# Redesigning an antibody against a DUF4258 protein

The target is a DUF4258 domain-containing protein from Actinomycetota: MSDTMVGVRVRFTRPARRHRIGKAHAMYVIETVDPVAVSATETADARLVWIGPDDRGIELEVVALDLPDEWLVIHVLPTALRRKR

The starting antibody Fv, with its heavy and light chains each numbered sequentially: VH: EVQLVQSGAEVKKPGASVKVSCKASGYTFTDYRIHWVRQAPGQGLEWIGGIVIVYGAPKYRQKFQGRVTMTADTSTSTVYMELSSLRSEDTAVYYCARSPTVRGDVSISIVFDVWGQGTLVTVSS VL: DVQVTQSPSSLSASVGDRVTITCRSSQSLRLASGRNYLSWYLHKPGKAPQLLIYEASNRASGVPDRFSGSGSGTDFTLTISSLQPEDFATYYCMQSLQSPYTFGQGTKVEIK

Predicted complex (target, then binder):
């Protein structure tokens, strides 16, 4: 109750967990890596992307929607599993 | 009362190392980050790096990479910053400062809400 | 790297004056959510810096109402509505969107 600063809630969707990466590993990346802001397009909402190592040294890509009162994590993926497009 | 109390002034020769301590009290140590900022004489503020206490995870400004080490001792609520290969340009007042982290899935941008009193490090021949 | 540049570098003012300091960022500090990753600090010689404003416009705990922050994106302003004797200091903005976190060069507010 002594915290006077306004924070941003971080929430995870079910699809974000499809690769069975625990929330704690993704939070480590969010807290230790600076995000890149990606602007909204006609087909996609504005989002934040973190790429960096988790607490185990595994490089993750974490993607969240950048919403007024929350960051909604929609993907957590080890970068080794990303496919070329 | 929230406090960060730093170790005393240091005088060092070029090529030496310095280790500055920053002891936290009055709050939950592991809920915060500790960062280090310095001010050389006649200059502005320069961020050096910081550490996420609960993870023990440091991040350093590139120009200090390889010569700075930040560590945390949760048993004493103390952060240490060690700077090696000192040069005269490293003469500055070094401040520790805390920044909120997420707890319970809440994150706040890096902001330095409480600062230590500063530690003067003088590097001279 | 993101650079922030303050204007003016110094100013002279009298007690009771309205003071305006600007901070310009080399790239936008605004997230789509509307939050801006810019903070303002006050620094007196021999003292630790003091947080005044976080996220562009939020007053930190214990900071008097005469301090206000405004702006978004690349252009930000700190305003002191009625300067008091204890307000003569150097003021810094800081961006915290991307490391390295960077401070402006400072604005020294002096007694006229």
């Amino acid at each position: 109750m002594s915290d006077t600063m306004v924070g941003v809630r971080v929430r995870f969707t079910r699809p974000a967990r499809r690769h069975r990466i625990g929330k704690a590993h993704a939070m480590y990346v969010i807290e230790t890596v600076d995000p890149v802001a990606v602007s909204a397009t006609e087909t996609a909402d504005a989002r934040l992307v973190w790429i960096g190592p988790d607490d185990r040294g595994i490089e993750l890509e974490v993607v969240a929607l950048d919403l007024p009162d929350e960051w909604l994590v929609i993907h957590v993926l080890p970068t080794a599993l990303r496919r070329k497009r | 009362e929230v406090q960060l109390v730093q170790s005393g002034a240091e005088v060092k020769k070029p090529g030496a190392s310095v280790k500055v301590s920053c002891k936290a009290s009055g709050y939950t140590f592991t809920d915060y980050r500790i960062h280090w900022v310095r001010q050389a004489p006649g200059q502005g503020l320069e961020w050096i790096g910081g550490i996420v206490i609960v993870y023990g995870a440091p991040k350093y400004r590139q120009k200090f990479q390889g010569r700075v080490t930040m560590t945390a001792d949760t048993s004493t609520s103390t952060v240490y910053m060690e700077l090696s290969s000192l040069r005269s340009e490293d003469t500055a007042v070094y401040y520790c400062a805390r920044s909120p982290t997420v707890r319970g899935d809440v994150s706040i941008s890096i902001v330095f809400d409480v600062w230590g009193q500063g530690t003067l490090v003088t590097v001279s021949s | 790297d993101v650079q922030v540049t303050q204007s003016p570098s110094s100013l002279s003012a009298s007690v009771g004056d309205r003071v305006t300091i600007t901070c310009r960022s080399s790239q936008s500090l605004r997230l789509a959510s509307g939050r801006n990753y810019l903070s303002w600090y006050l620094h007196k010689p021999g003292k630790a810096p003091q947080l005044l404003i976080y996220e562009a416009s939020n007053r930190a705990s214990g900071v008097p109402d005469r301090f206000s922050g405004s702006g978004s994106g690349t252009d930000f302003t700190l305003t002191i509505s009625s300067l008091q004797p204890e307000d003569f200091a150097t003021y810094y903005c800081m961006q915290s969107l991307q490391s390295p976190y960077t401070f402006g060069q400072g604005t020294k507010v002096e007694i006229k």

All structures and outcomes here are computed predictions, untested by experiment.

## 1. Heavy V102R and D113M

Heavy V102 rests against target M27 and E31, hydrogen-bonding to E31 through its backbone, while heavy D113 touches target M5. The pair is predicted to be inconsequential, so the starting design remains the current lead.

The arginine keeps only the packing against E31, and the methionine shifts to target D3. A new salt bridge from heavy R98 to D3 may offset the losses.

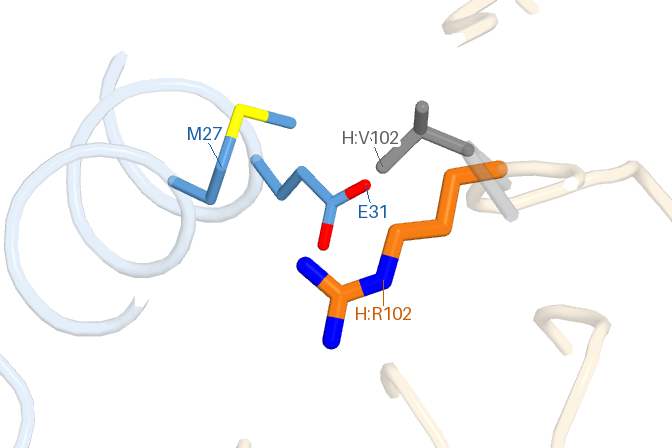
Heavy V102R, with the old side chain in gray, the new one in orange, and target M27 and E31 in blue. In every panel, a dashed line is a polar contact in that particular model; the discussion ignores those that don't recur across predictions.

## 2. Heavy Y55M and T101K

Heavy Y55, in CDR-H2, lies against the target's helical residues Y28 and E31, and heavy T101 grazes E31. This variant is expected to bind far less avidly than the current lead.

No reliable bound structure emerges, so contacts cannot explain the drop. Losing the aromatic ring against the helix is one possibility.

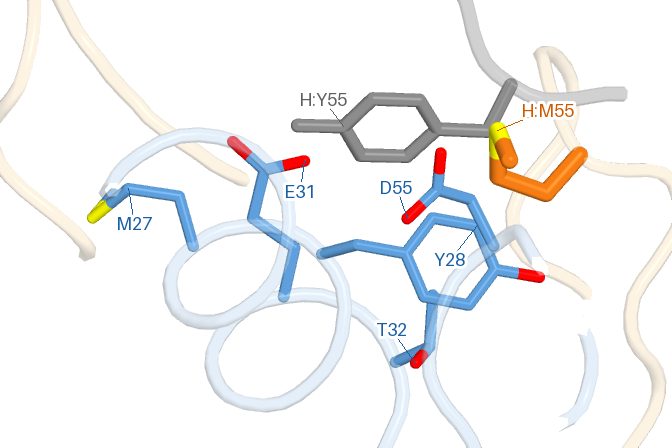
Heavy Y55M with target M27, Y28, E31 and T32.

## 3. Heavy D105K and S107Y

These CDR-H3 residues pair backbone to backbone with the target, heavy D105 with V10 and heavy S107 with V8. The replacements seem to help predicted binding, and both enter the current lead.

The two hydrogen bonds survive, and the tyrosine adds packing against target V8 and W71. Covering that hydrophobic patch is the likeliest benefit, although the lysine could also contribute.

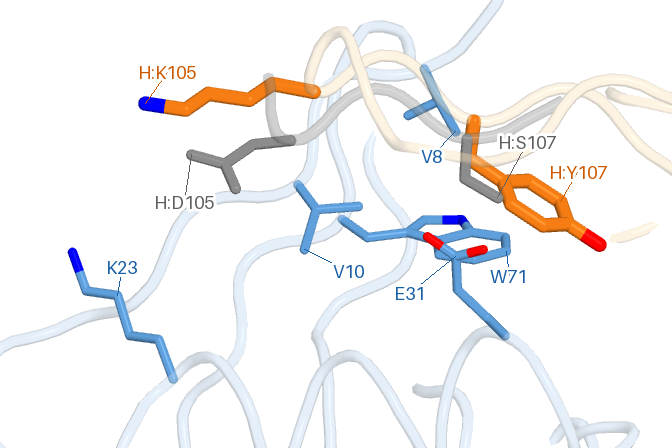
Heavy S107Y and D105K with target V8, V10, K23, E31 and W71.

## 4. Heavy A57T and Y107D

Heavy A57 touches target Y28, and heavy Y107 covers target V8 and W71. The variant is predicted to lose a great deal of affinity and is dropped.

The threonine gains a hydrogen bond to Y28, and the aspartate still reaches both of the tyrosine's partners. Chemistry probably matters more than proximity here, since a carboxylate is costly to bury against nonpolar side chains.

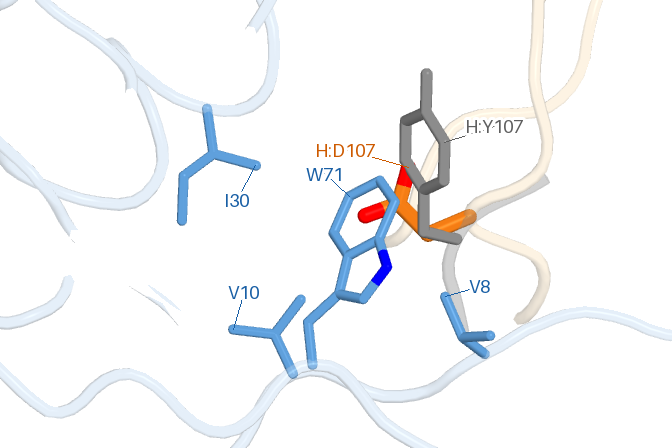
Heavy Y107D with target V8, V10, I30 and W71.

## 5. Heavy V52L and light Q98G

Heavy V52 only brushes target E31 and T32, as light Q98 does target D34. The computed call is worse, and neither replacement is kept.

The glycine stays peripheral. The leucine presses against E31, while heavy R33 loses its salt bridge to that residue, suggesting that extra bulk disturbs a useful charge pair.

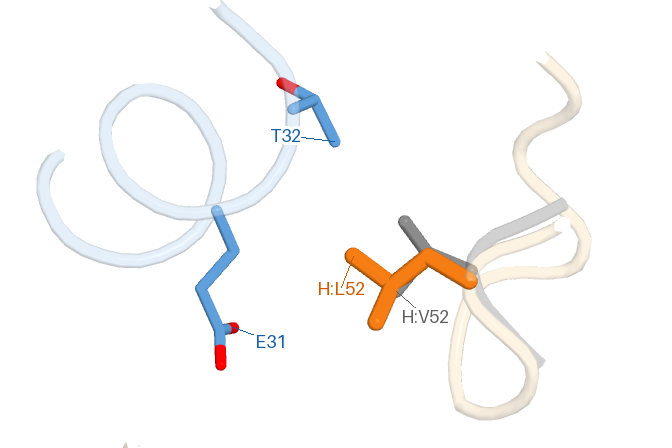
Heavy V52L with target E31 and T32.

## 6. Heavy K105F and light L31R

Heavy K105 holds target V10 through its backbone alone, and light L31 sits against target L48 and D66. The modelled verdict is beneficial, making this variant the current lead.

The phenylalanine keeps the backbone bond and settles among target F12, K23 and M27. The arginine retains only L48, and light S33 loses its hydrogen bonds to D66. The new aromatic packing plausibly outweighs those losses, though neither replacement is tried alone.

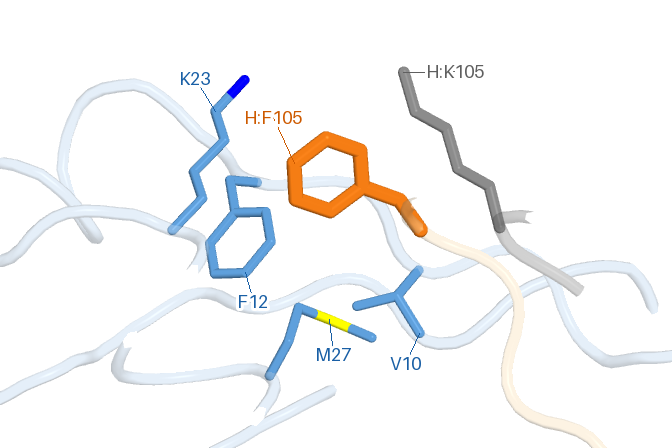
Heavy K105F with target V10, F12, K23 and M27.

## 7. Heavy T101S and V106I, light S61W

Heavy T101 hydrogen-bonds to target E31, heavy V106 lies over target G7, and light S61 touches target T4. This variant is expected to bind more avidly and becomes the current lead.

The contacts do not readily explain why. The serine only skims E31, the isoleucine stays on G7, and the tryptophan finds no lasting partner. Heavy V102 regains its backbone bond to E31, so the loop may sit more comfortably.

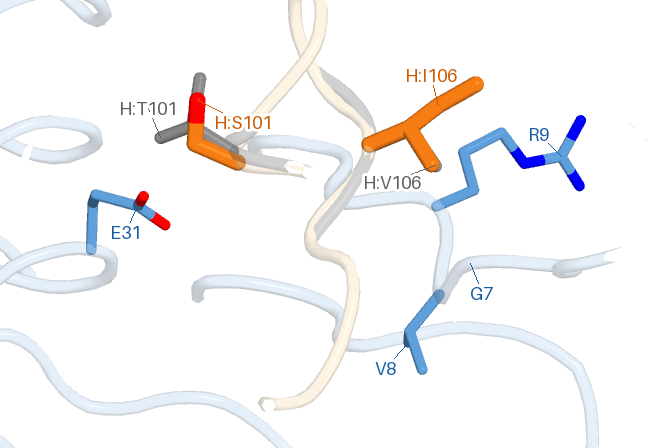
Heavy V106I and T101S with target G7, V8, R9 and E31.

## 8. Light R35N and Y54L

Light R35 leans on target V8, and the framework residue light Y54 on target M5. These replacements seem not to matter for predicted binding, and the current lead stands.

The asparagine makes only glancing contact, while the leucine spans target T4, M5 and V6. Heavy S109 gains a backbone bond with V6, but heavy V111 and D113 leave M5, so gains and losses may cancel.

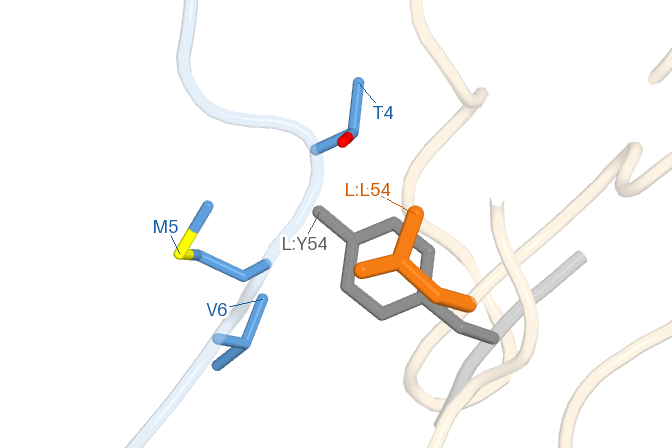
Light Y54L with target T4, M5 and V6.

## 9. Heavy P100D, V102L and Y107R

Heavy P100, V102 and Y107 rest against target M5, E31 and W71, respectively. The variant is predicted to lose affinity and is set aside.

The leucine adds target M27, but the aspartate disengages and the arginine gives up both W71 and the backbone bond to target V8. Heavy F105 also loses its bond to target V10 and much of its packing, which suggests a broader loosening of CDR-H3.

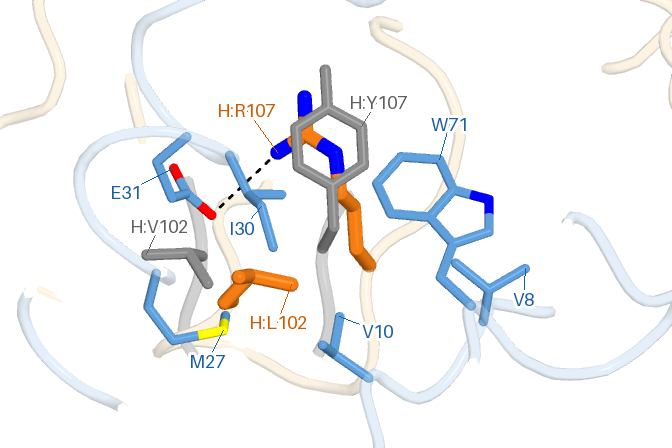
Heavy Y107R and V102L with target V8, M27, E31 and W71.

## 10. Heavy R98M and V102R, light Y54V

Heavy R98 grazes target M1, heavy V102 holds target E31, and light Y54 meets target M5. The prediction comes out worse, leaving the current lead unchanged.

The methionine has no stable contact, the arginine scarcely reaches E31, and the valine merely brushes target T4. Thinner packing at E31 and M5 is a plausible cause.

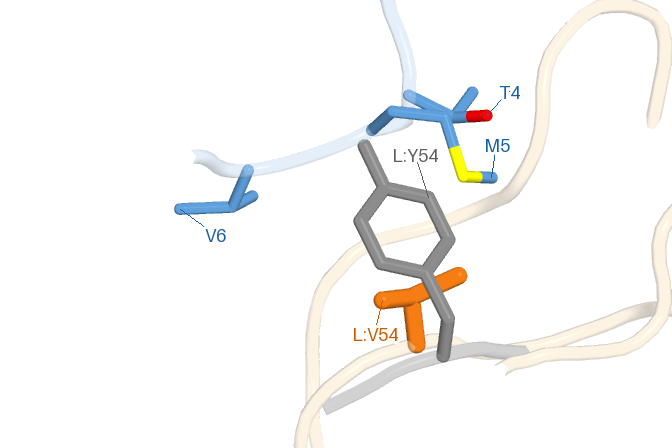
Light Y54V with target T4, M5 and V6.

## 11. Heavy S101H and R103H

Heavy S101 lightly touches target E31, and heavy R103 hydrogen-bonds to target S2. The pair is computed to be detrimental and is not retained.

Heavy H101 gains packing and a hydrogen bond at E31, but heavy V52 and V102 lose their hold on it, and heavy H103 lets go of S2. The new interactions apparently fail to repay the old ones.

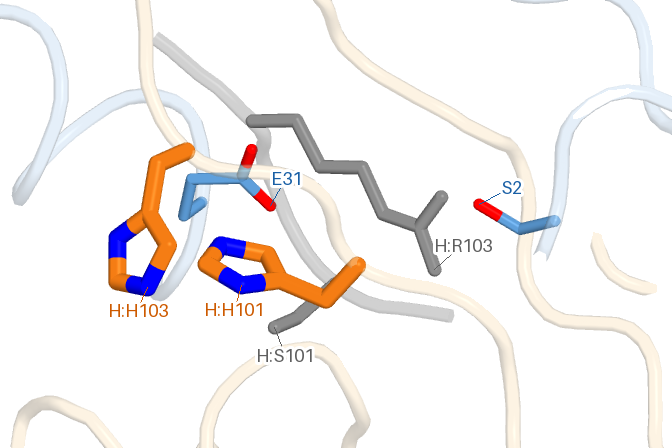
Heavy S101H and R103H with target S2 and E31.

## 12. Heavy V52I, light R31Y and A32S

Heavy V52 contacts target E31, light R31 contacts target L48, and light A32 makes a backbone hydrogen bond to target D66. The variant is expected to bind less avidly than the current lead.

The tyrosine nevertheless spreads across target P35, A37, L48 and W71, and the serine adds hydrogen bonds to D66. The isoleucine stays on E31, while heavy Y55 slips off it and heavy V111 leaves target M5. Those losses may matter, but the contacts give no clear answer.

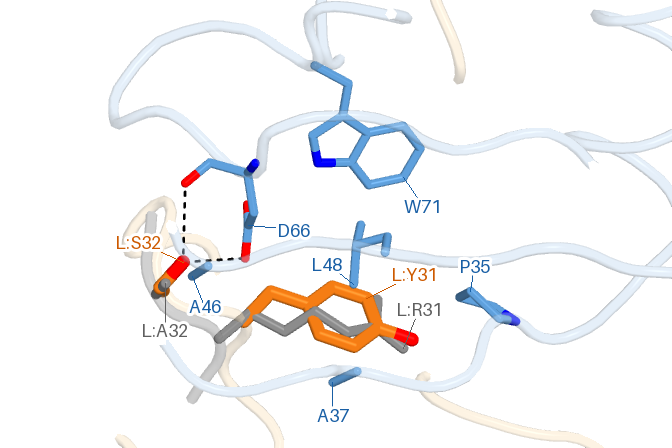
Light R31Y and A32S with target P35, A37, L48, D66 and W71.

## 13. Heavy Y55I, K59N and Y107K

Heavy Y55 covers target Y28 and E31, heavy K59 forms a salt bridge with target D34, and heavy Y107 lies against target W71. Together, the replacements seem to hurt predicted binding severely and are discarded.

The isoleucine keeps only Y28, and the asparagine loses D34. The new lysine still touches W71 and forms a salt bridge with E31, probably too little return for two aromatic rings and the original charge pair.

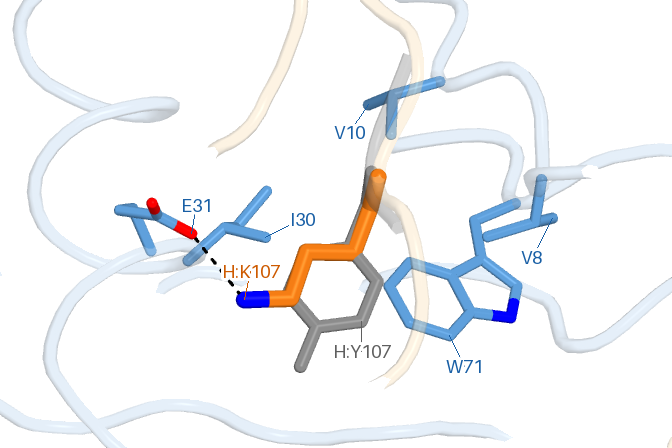
Heavy Y107K with target V8, V10, I30, E31 and W71.

## 14. Heavy Y32H and F105E

Heavy Y32 hydrogen-bonds to target S2, and heavy F105 nestles among target F12, K23 and M27. Affinity is predicted to fall, so the current lead stays.

The histidine loses S2. The glutamate keeps the backbone bond to target V10 but trades the ring's packing for a salt bridge with K23, probably a poor exchange on this largely hydrophobic patch.

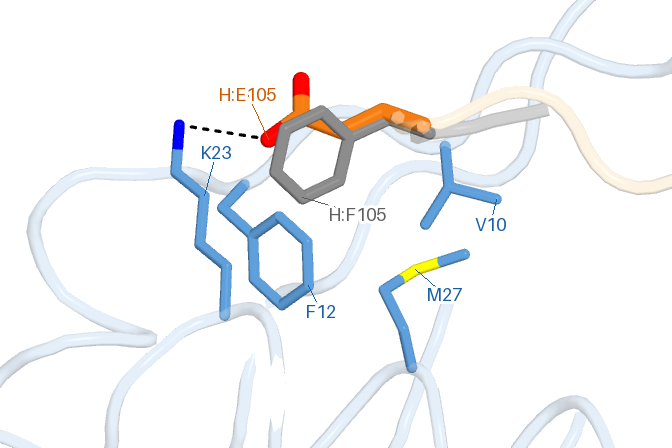
Heavy F105E with target V10, F12, K23 and M27.

## 15. Heavy V102N and D113L, light R31A

Heavy V102 sits on target E31, heavy D113 on target M5, and light R31 on target L48. The computed call is far worse, and nothing carries forward.

Both heavy replacements keep their partners, with the asparagine adding target M27 and the leucine target D3. The alanine no longer reaches L48. That gap may contribute, but the contacts do not account for so large a drop.

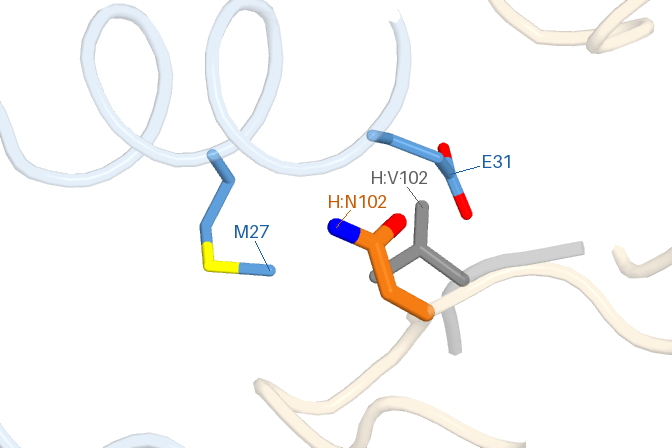
Heavy V102N with target M27 and E31.

## 16. Heavy K59S and Y107N

Heavy K59 pairs with the charge of target D34, while heavy Y107 meets target W71 and the backbone of V8. The modelled verdict is strongly detrimental, and the variant is dropped.

The serine loses the salt bridge, and the asparagine keeps only the backbone bond. Either loss could be responsible, as neither short polar side chain takes over its predecessor's role.

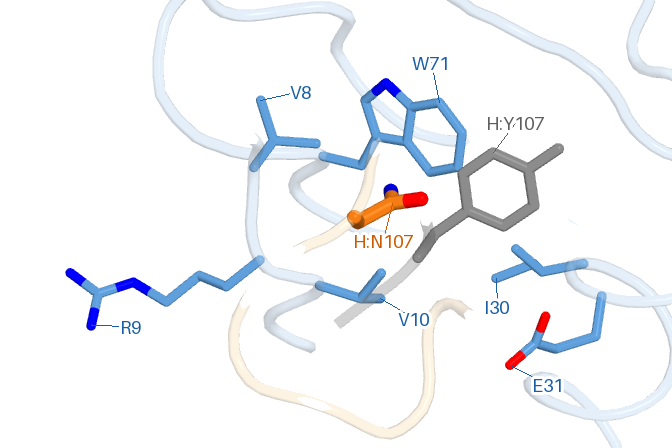
Heavy Y107N with target V8, V10, I30 and W71.

## 17. Heavy A57V, S101F and V102L

Heavy A57 skims target Y28 and T32, heavy S101 skims target E31, and heavy V102 holds E31 by packing and a backbone bond. This variant is expected to bind less avidly than the current lead.

The valine now rests on Y28 and the phenylalanine on E31, but the leucine nearly detaches and heavy R33 loses its salt bridge. Crowding around E31 is a likely cause.

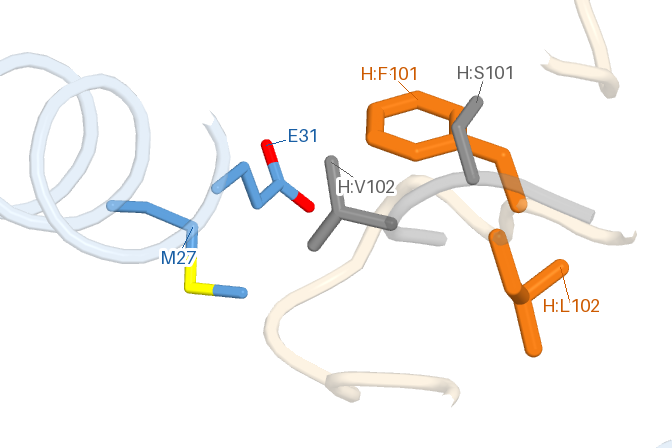
Heavy V102L and S101F with target M27 and E31.

## What this target wants from a binder

Variant 7 is the best design overall, predicted to be far better than the start. It carries heavy T101S, D105F, V106I and S107Y, plus light L31R and S61W.

Its sequence: VH: EVQLVQSGAEVKKPGASVKVSCKASGYTFTDYRIHWVRQAPGQGLEWIGGIVIVYGAPKYRQKFQGRVTMTADTSTSTVYMELSSLRSEDTAVYYCARSPSVRGFIYISIVFDVWGQGTLVTVSS VL: DVQVTQSPSSLSASVGDRVTITCRSSQSLRRASGRNYLSWYLHKPGKAPQLLIYEASNRAWGVPDRFSGSGSGTDFTLTISSLQPEDFATYYCMQSLQSPYTFGQGTKVEIK

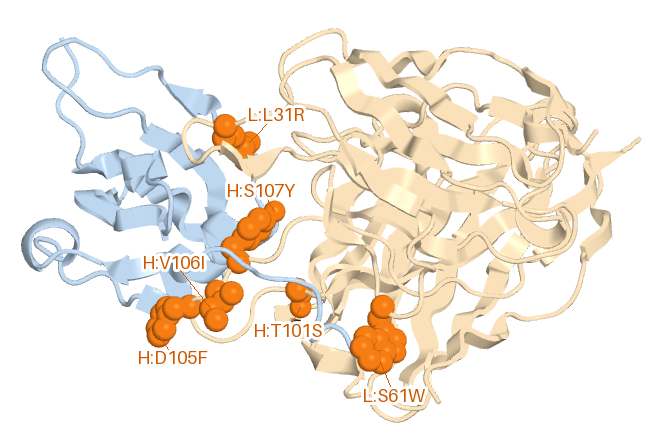
The final complex, with the target in pale blue, the antibody in pale orange, and side chains that differ from the start as orange spheres.

The predictions favor a CDR-H3 that pairs its backbone with target V8 and V10 and presents two aromatic rings: heavy F105 against target F12, K23 and M27, and heavy Y107 against target W71. Around these, they favor positive charges at heavy R33 and K59, facing target E31 and D34, and an aromatic heavy Y55 on target Y28. Compact side chains at heavy 52, 101 and 102 appear to suit the space around target E31, and light 31 seems to need enough length to reach target L48.

They disfavor trading those rings for charged or small polar residues, removing the heavy K59 charge, and crowding target E31. Because every variant combines replacements, each preference is an inference, but added contacts repeatedly fail to help when established ones are lost.